Biochemist: The target is a helix-turn-helix transcriptional regulator from Alphaproteobacteria: MESGYCSDNLQSAVPVFAALGDPVRLSIVARLSENGPLPTVQLTDGTGGITRQGINRHLRVLEDAGLVESARVGRVRQWQLRAQQIAIIREHLDRLSAVWDARIEGLRAFVEDGDER

The starting minibinder is: HPPPGYSDEEENLLYDAAAFVEDYVKKHYSQEDLALFRRGSDYALEHPEYLPRYAELLDRAAKTDSPEAYEAAARYAIEVARQQ

The two are predicted to dock like this:
């Protein structure tokens, strides 16, 4: 029995949801989505009031969660999104929604059948 | 003693080099050592008693891209963490 078609996907999704639960990290993800790849300095300059070390800590969290990846270009580190990880999260949410939609549809059919009588 | 302030470009290169060393540590060291590396690296980058030596090791790692240079920087940062 597949005890949780979500069990391995759910465990892989927890770090991603946790990583996205911060306004600065959401901003980084949004900027990489629009303009990636970007060097760390552009992410720092685009985020007011944050130090370079602060940005690096956020990038570390996003990277550990699998949301971003980097490449070495010369001596500079450039960052971009990992779209595959976002797709996995979307699939997980779609599965949860489908289970709930099936429950609601069953209840609706029951109510409508009773009303017609 | 404490070095003069680094330029923005030099500082960017140091932080990028530390991230390259971190990538090496992720691949070759335990999770416990990675946690020590992260603490030690962050501390050394912020504290003038450690920064000149760490910057030298990071610069060598960035220039050579060699396992030996990555090991030297990684071990230094881990030792800094253990002293804290």
């Amino acid at each position: 029995m597949e005890s949780g078609y979500c069990s391995d996907n759910l465990q892989s999704a927890v770090p991603v949801f946790a990583a996205l639960g911060d306004p600065v990290r959401l901003s980084i993800v949004a900027r990489l989505s629009e303009n990636g790849p970007l060097p760390t300095v552009q992410l720092t300059d685009g985020t007011g009031g944050i130090t370079r070390q602060g940005i690096n800590r956020h990038l570390r969290v996003l990277e550990d969660a699998g949301l971003v990846e980097s490449a070495r270009v010369g001596r500079v580190r450039q960052w971009q999104l990992r779209a595959q990880q976002i797709a996995i999260i979307r699939e997980h949410l779609d599965r949860l929604s489908a289970v709930w939609d099936a429950r609601i549809e069953g209840l609706r059919a029951f109510v409508e059948d009773g009303d017609e009588r | 003693h404490p070095p003069p302030g680094y330029s923005d470009e030099e500082e960017n290169l140091l932080y990028d080099a530390a991230a390259f060393v971190e990538d090496y540590v992720k691949k070759h060291y335990s999770q416990e050592d990675l946690a020590l590396f992260r603490r030690g690296s962050d501390y050394a980058l912020e504290h003038p008693e450690y920064l000149p030596r760490y910057a030298e090791l990071l610069d060598r790692a960035a220039k050579t891209d060699s396992p030996e240079a990555y090991e030297a920087a990684a071990r230094y940062a881990i030792e800094v963490a253990r002293q804290q």

Structural biologist: All the structures and binding effects here are computed predictions, not measurements.

Biochemist: What happens with D16N, in the binder's first helix?

Structural biologist: It ranks worse. D16 lies against the target's R77 and hydrogen-bonds to its backbone. Asparagine rests on the target's V76 and R77 but loses that bond. The two side chains are nearly the same size, so the charged carboxylate is probably the better acceptor here.

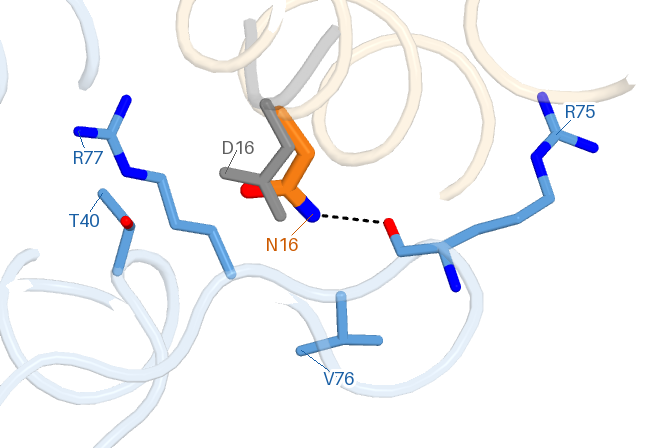
D16N beside the target's T40, R75, V76 and R77, with the old side chain gray, the new one orange and target residues blue. In every panel, a dashed line is a polar contact in that particular model; the text follows the consensus of the predictions, so the two can differ.

Biochemist: And F20M, a turn further along?

Structural biologist: That also ranks worse. Methionine touches the same target residues as phenylalanine, R72, R75 and R77, so the contacts alone don't explain it. A flat aromatic ring may suit these arginines better than a flexible chain does.

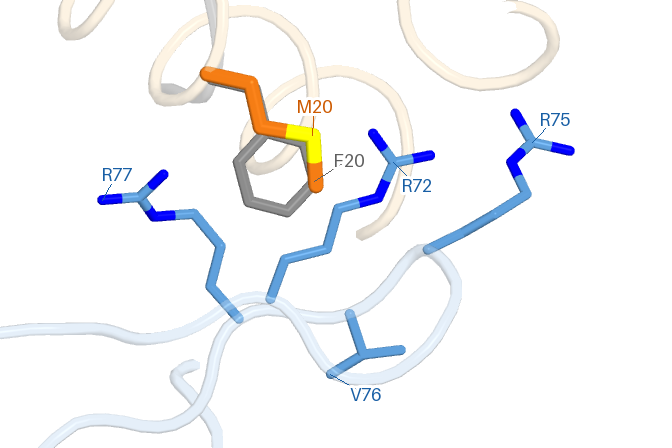
F20M with the target's R72, R75, V76 and R77.

Biochemist: What about reversing a charge in that helix with E22R?

Structural biologist: The variant ranks worse. E22 lies along the target's R60 and forms a salt bridge with it. Arginine pairs with the target's E63 instead, but comes near the positive R77, and the binder's K26 loses its own bridge to E63. The new pairing seems a poor trade.

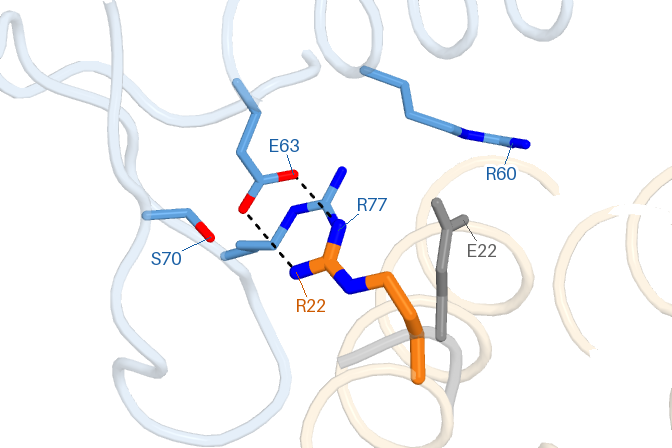
E22R with the target's R60, E63, S70 and R77.

Biochemist: How does Y15W fare, also in the first helix?

Structural biologist: It ranks better and becomes the working design. Tyrosine rests on R52 and Q53 in a target helix, and tryptophan covers both while extending to N56. Its larger ring plausibly offers these long polar side chains more surface to lie against.

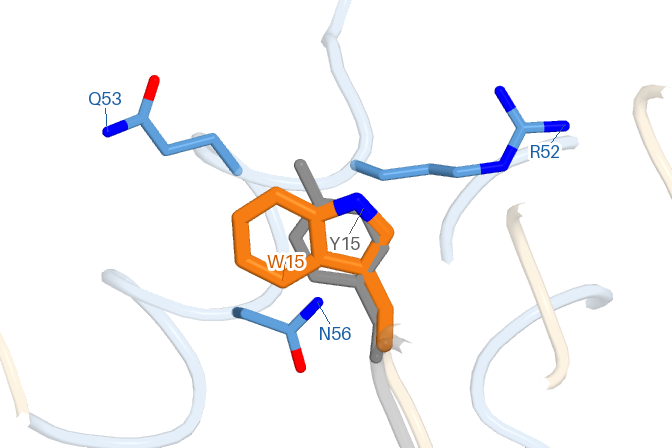
Y15W with the target's R52, Q53 and N56.

Biochemist: What does R38Y do in the binder's second helix?

Structural biologist: This one ranks far worse. R38 lies against the target's R60, despite their like charges, and forms a salt bridge with the target's D64. Tyrosine still touches R60 but cannot make that bridge, and the binder's D42 loses its pairing with R60 too. Those ion pairs apparently outweigh any relief from repulsion.

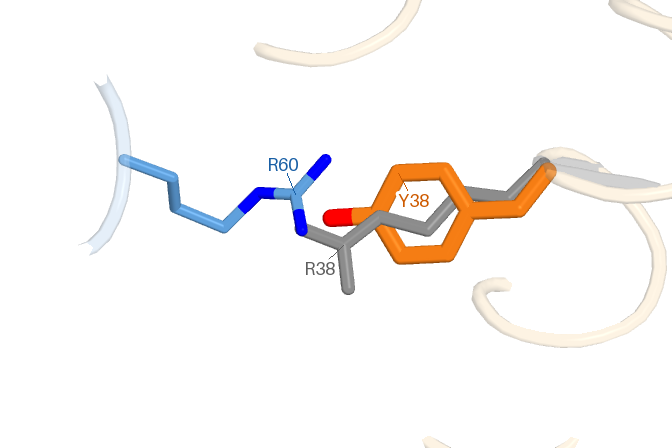
R38Y near the target's R60, with the old binder laid onto the new pose.

Biochemist: Back in the first helix, what about F20L?

Structural biologist: Leucine ranks far worse. Of the target arginines that phenylalanine touches, it keeps R72 and loses R75 and R77. Taken with the methionine result, this suggests that being hydrophobic is insufficient, and that the ring's reach and flat face both matter.

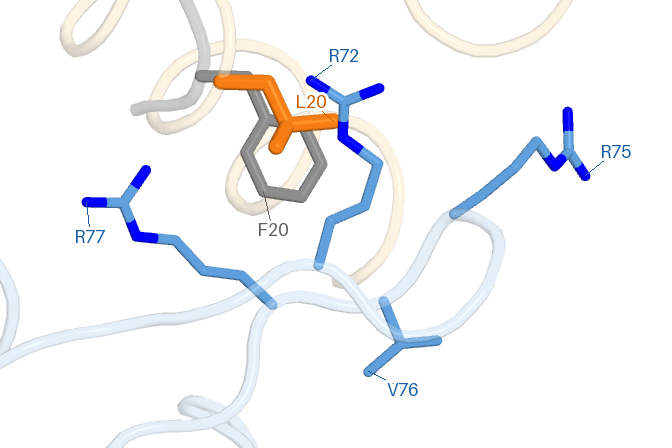
F20L with the target's R72, R75, V76 and R77.

Biochemist: And its neighbor, with A19P?

Structural biologist: The swap ranks far worse. Like alanine, proline touches the target's R77 and hydrogen-bonds to it through the binder's backbone. But proline has no amide hydrogen and tends to bend a helix. Such strain could explain why the binder's N12 slips off the target's R52, and F20 off R75.

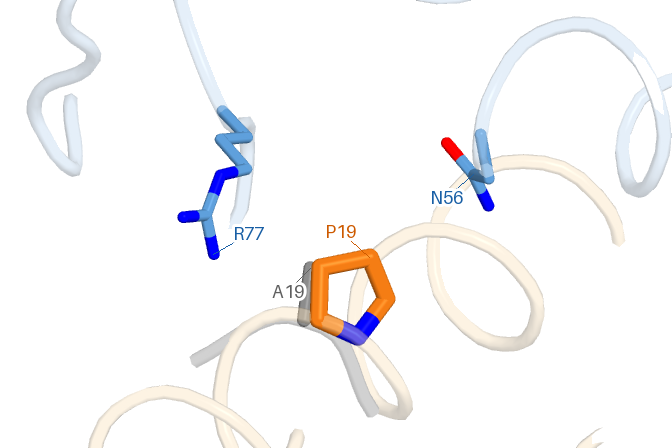
A19P with the target's N56 and R77.

Biochemist: How does D16V turn out?

Structural biologist: It ranks far worse. In the working design, D16 hydrogen-bonds to the target's T40 as well as to the backbone of R77. Valine can make neither bond and only grazes T40, R75 and R77. Since asparagine also falls short, this site seems to call for aspartate's charged oxygens.

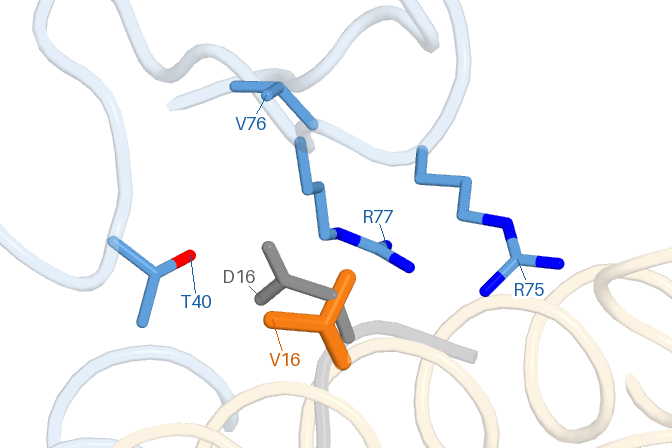
D16V with the target's T40, R75, V76 and R77.

Biochemist: What does E22R do now that the binder carries W15?

Structural biologist: Here it ranks far worse. Arginine again trades the bridge to the target's R60 for one to E63, and now sits close to both R60 and R77. The binder's K26 also loses its bridges to the target's E63 and D64. The added positive charge probably upsets the whole local network.

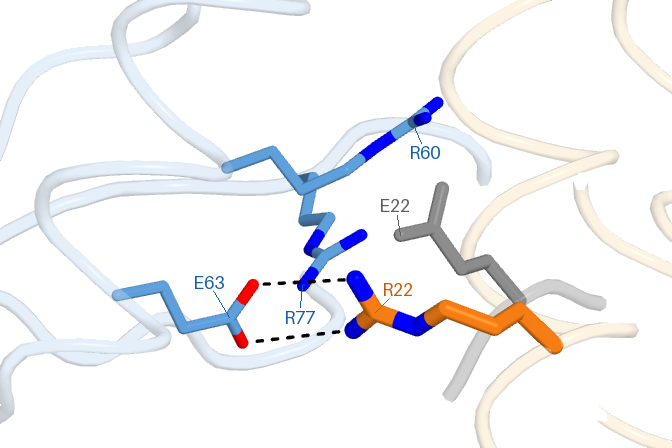
E22R with the target's R60, E63 and R77.

Biochemist: What about A62W, in the binder's third helix?

Structural biologist: It ranks worse. Alanine touches the target's R75, and its backbone hydrogen-bonds to R72. Tryptophan keeps both interactions and adds contact with R72, but the binder's F20 comes off R75 and D59 loses its salt bridge there. The bulky ring may be crowding out more useful partners.

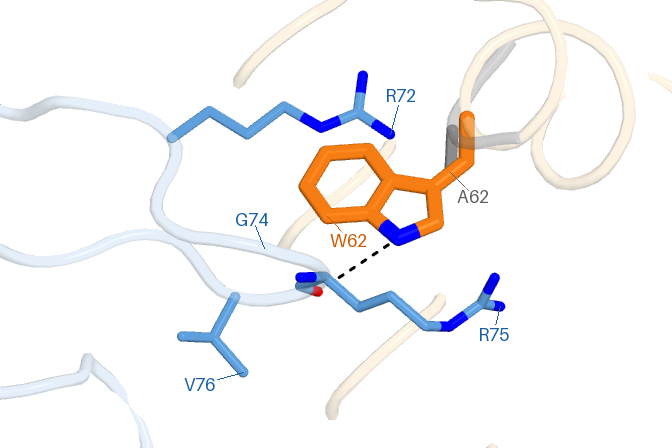
A62W with the target's R72, G74, R75 and V76.

Biochemist: And K26L, in the first helix?

Structural biologist: That ranks worse as well. Lysine forms salt bridges with the target's E63 and D64, whereas leucine finds no lasting contact with the target. This acidic patch on an otherwise arginine-rich surface appears to reward a long, positive side chain.

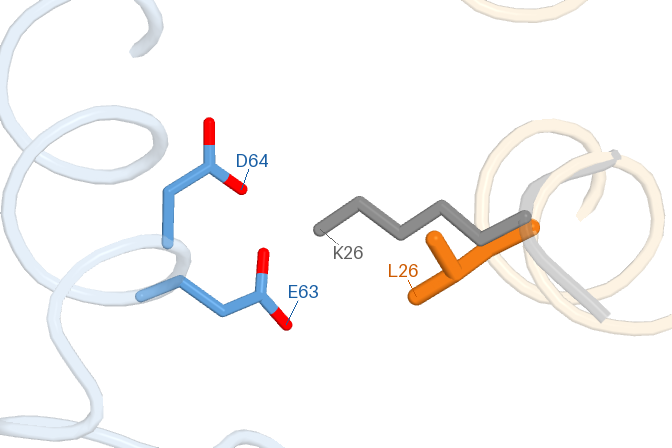
K26L with the target's E63 and D64.

Biochemist: What comes of Y70G, in the fourth helix?

Structural biologist: The variant ranks better, so G70 joins W15 in the working design. Tyrosine hydrogen-bonds to the target's R72, while glycine makes no persistent target contact. The binder's A62 and D65 also lose contacts with R72, and its K63 no longer sits near the like-charged R75. Easing that repulsion might help, but the contacts don't really account for the gain.

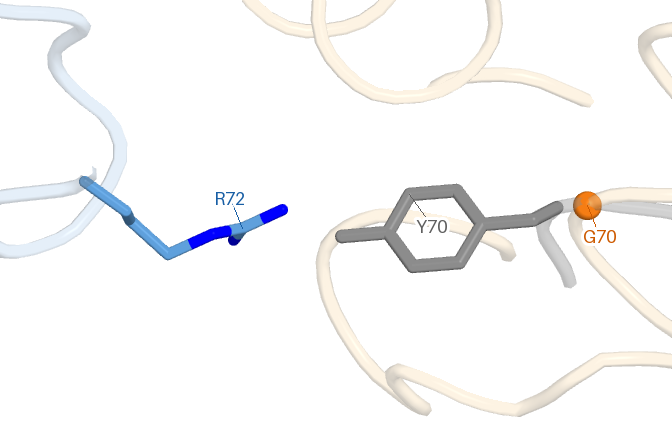
Y70G with the target's R72.

Biochemist: Suppose tyrosine goes back in, with W15Y?

Structural biologist: The reversal ranks far worse. In this background both rings rest on the target's R52 and Q53, and the variant even gains a backbone hydrogen bond from the binder's D42 to Q53. The contacts leave the drop unexplained, but tryptophan comes out ahead whichever way the swap is made, perhaps through its broader surface.

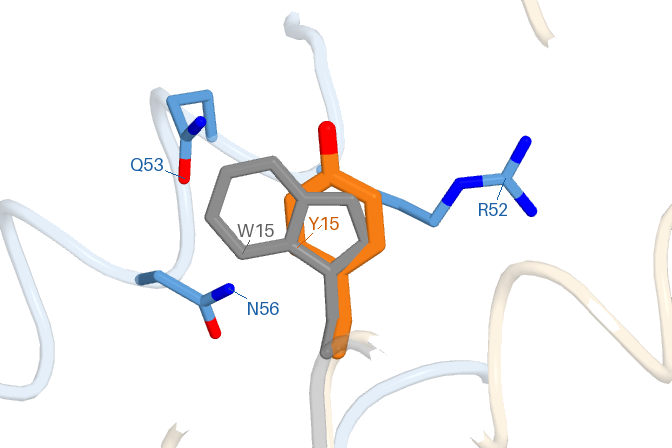
W15Y with the target's R52, Q53 and N56.

Biochemist: How about E11L, early in the first helix?

Structural biologist: It ranks better, and L11 stays in the working design. Glutamate lies against the target's R52 and forms a salt bridge with it. Leucine keeps only the packing, while the binder's W15 regains contact with the target's N56. With the binder's D8 also available to pair with R52, a nonpolar cover for the arginine's stem may be worth more than another acid.

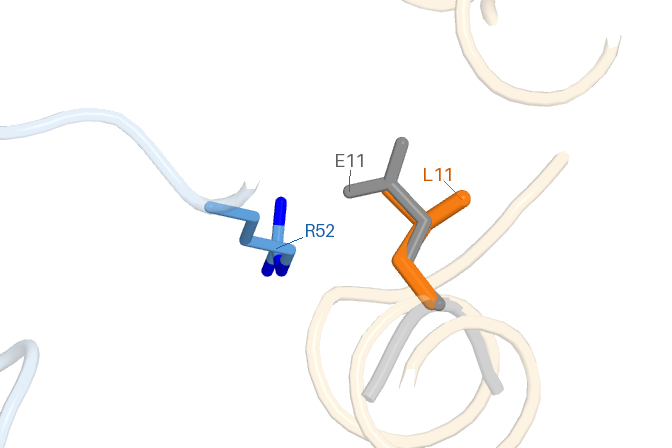
E11L with the target's R52.

Biochemist: What does R38K do?

Structural biologist: It ranks far worse. Arginine lies against the target's R60 and bridges to D64, but the lysine variant has no reliably predicted placement on the target, so its contacts can't be interpreted. Tyrosine removes the charge and lysine keeps it, yet neither substitutes, which suggests that arginine's reach and flat guanidinium group matter too.

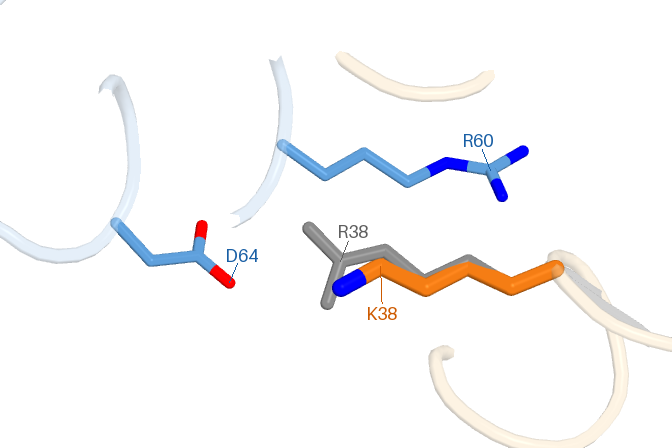
R38K near the target's R60 and D64, with the variant laid onto the earlier design's pose.

Biochemist: And L13D, in the first helix?

Structural biologist: Aspartate ranks far worse. Leucine rests against R75 in a target loop, and the swap replaces that packing with a salt bridge. Meanwhile the binder's D8 loses its bonds to the target's R52, and D16 its hydrogen bond to T40. Nonpolar contact here may help seat the helix, and aspartate is also a poorer helix former.

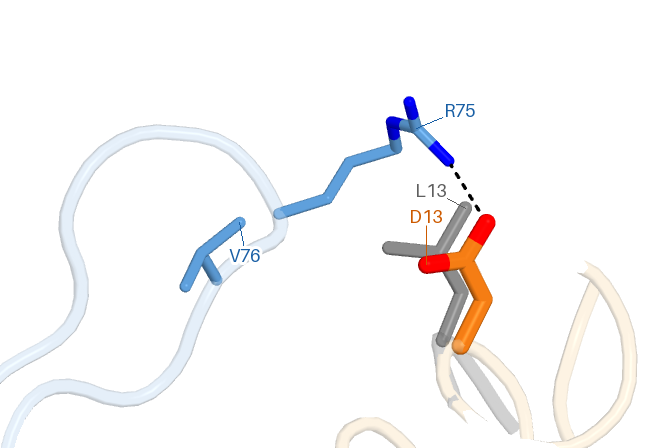
L13D with the target's R75 and V76.

Biochemist: How does D42Y do, in the second helix?

Structural biologist: It ranks worse and is not kept. D42 touches and hydrogen-bonds to the target's Q53 and forms a salt bridge with R60. Tyrosine lies against the target's Q53 and R57 but makes neither bond, and the binder's K26 loses its bridge to E63. The new packing apparently cannot repay those polar losses.

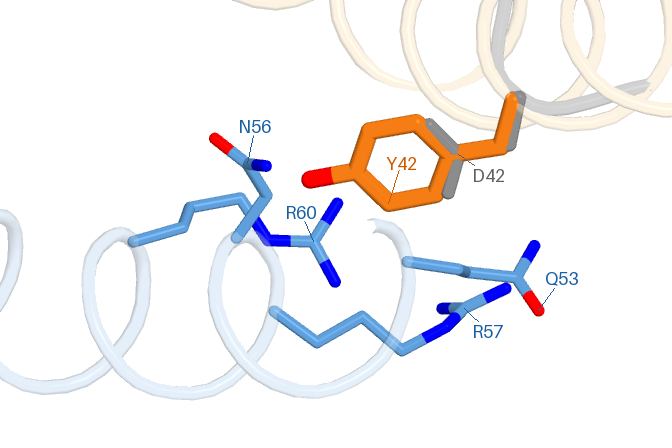
D42Y with the target's Q53, N56, R57 and R60.

Biochemist: Which design comes out best overall?

Structural biologist: The one carrying Y15W, Y70G and E11L. It ranks far better than the start, and its interface is predicted with confidence: HPPPGYSDEELNLLWDAAAFVEDYVKKHYSQEDLALFRRGSDYALEHPEYLPRYAELLDRAAKTDSPEAGEAAARYAIEVARQQ

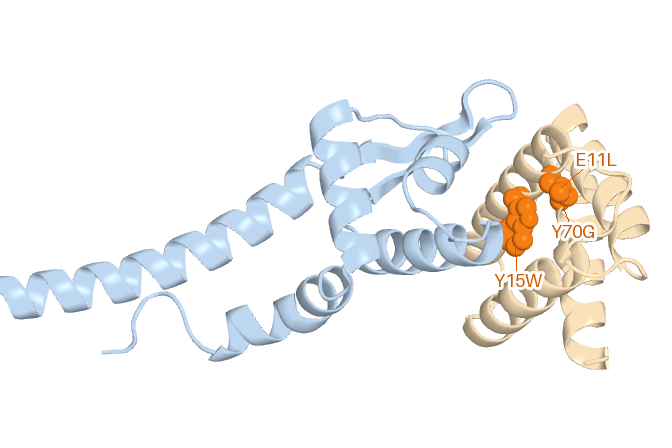
The final complex, with the target pale blue, the binder pale orange and the side chains that differ from the start as orange spheres.

Biochemist: So what does this target want from a binder?

Structural biologist: The predictions favor a first helix that lays nonpolar surface against the target's arginines. That means leucine at binder position 11 against R52, leucine at 13 against R75, tryptophan at 15 across R52, Q53 and N56, and phenylalanine at 20 among R72, V76 and R77.

They also favor particular polar partners. The binder's D16 bonds to the target's T40 and the R77 backbone, its E22 and D42 pair with R60, and its K26 and R38 meet the acidic patch, K26 at E63 and D64 and R38 at D64. Glycine is preferred to tyrosine at binder position 70, for unclear reasons.

They disfavor proline at binder position 19, a bulky ring at 62, arginine at 22, and lysine or tyrosine at 38. Nor do they reward adding acids simply because the target is rich in arginine: at binder positions 11 and 13, leucine ranks better than an acid that forms a salt bridge.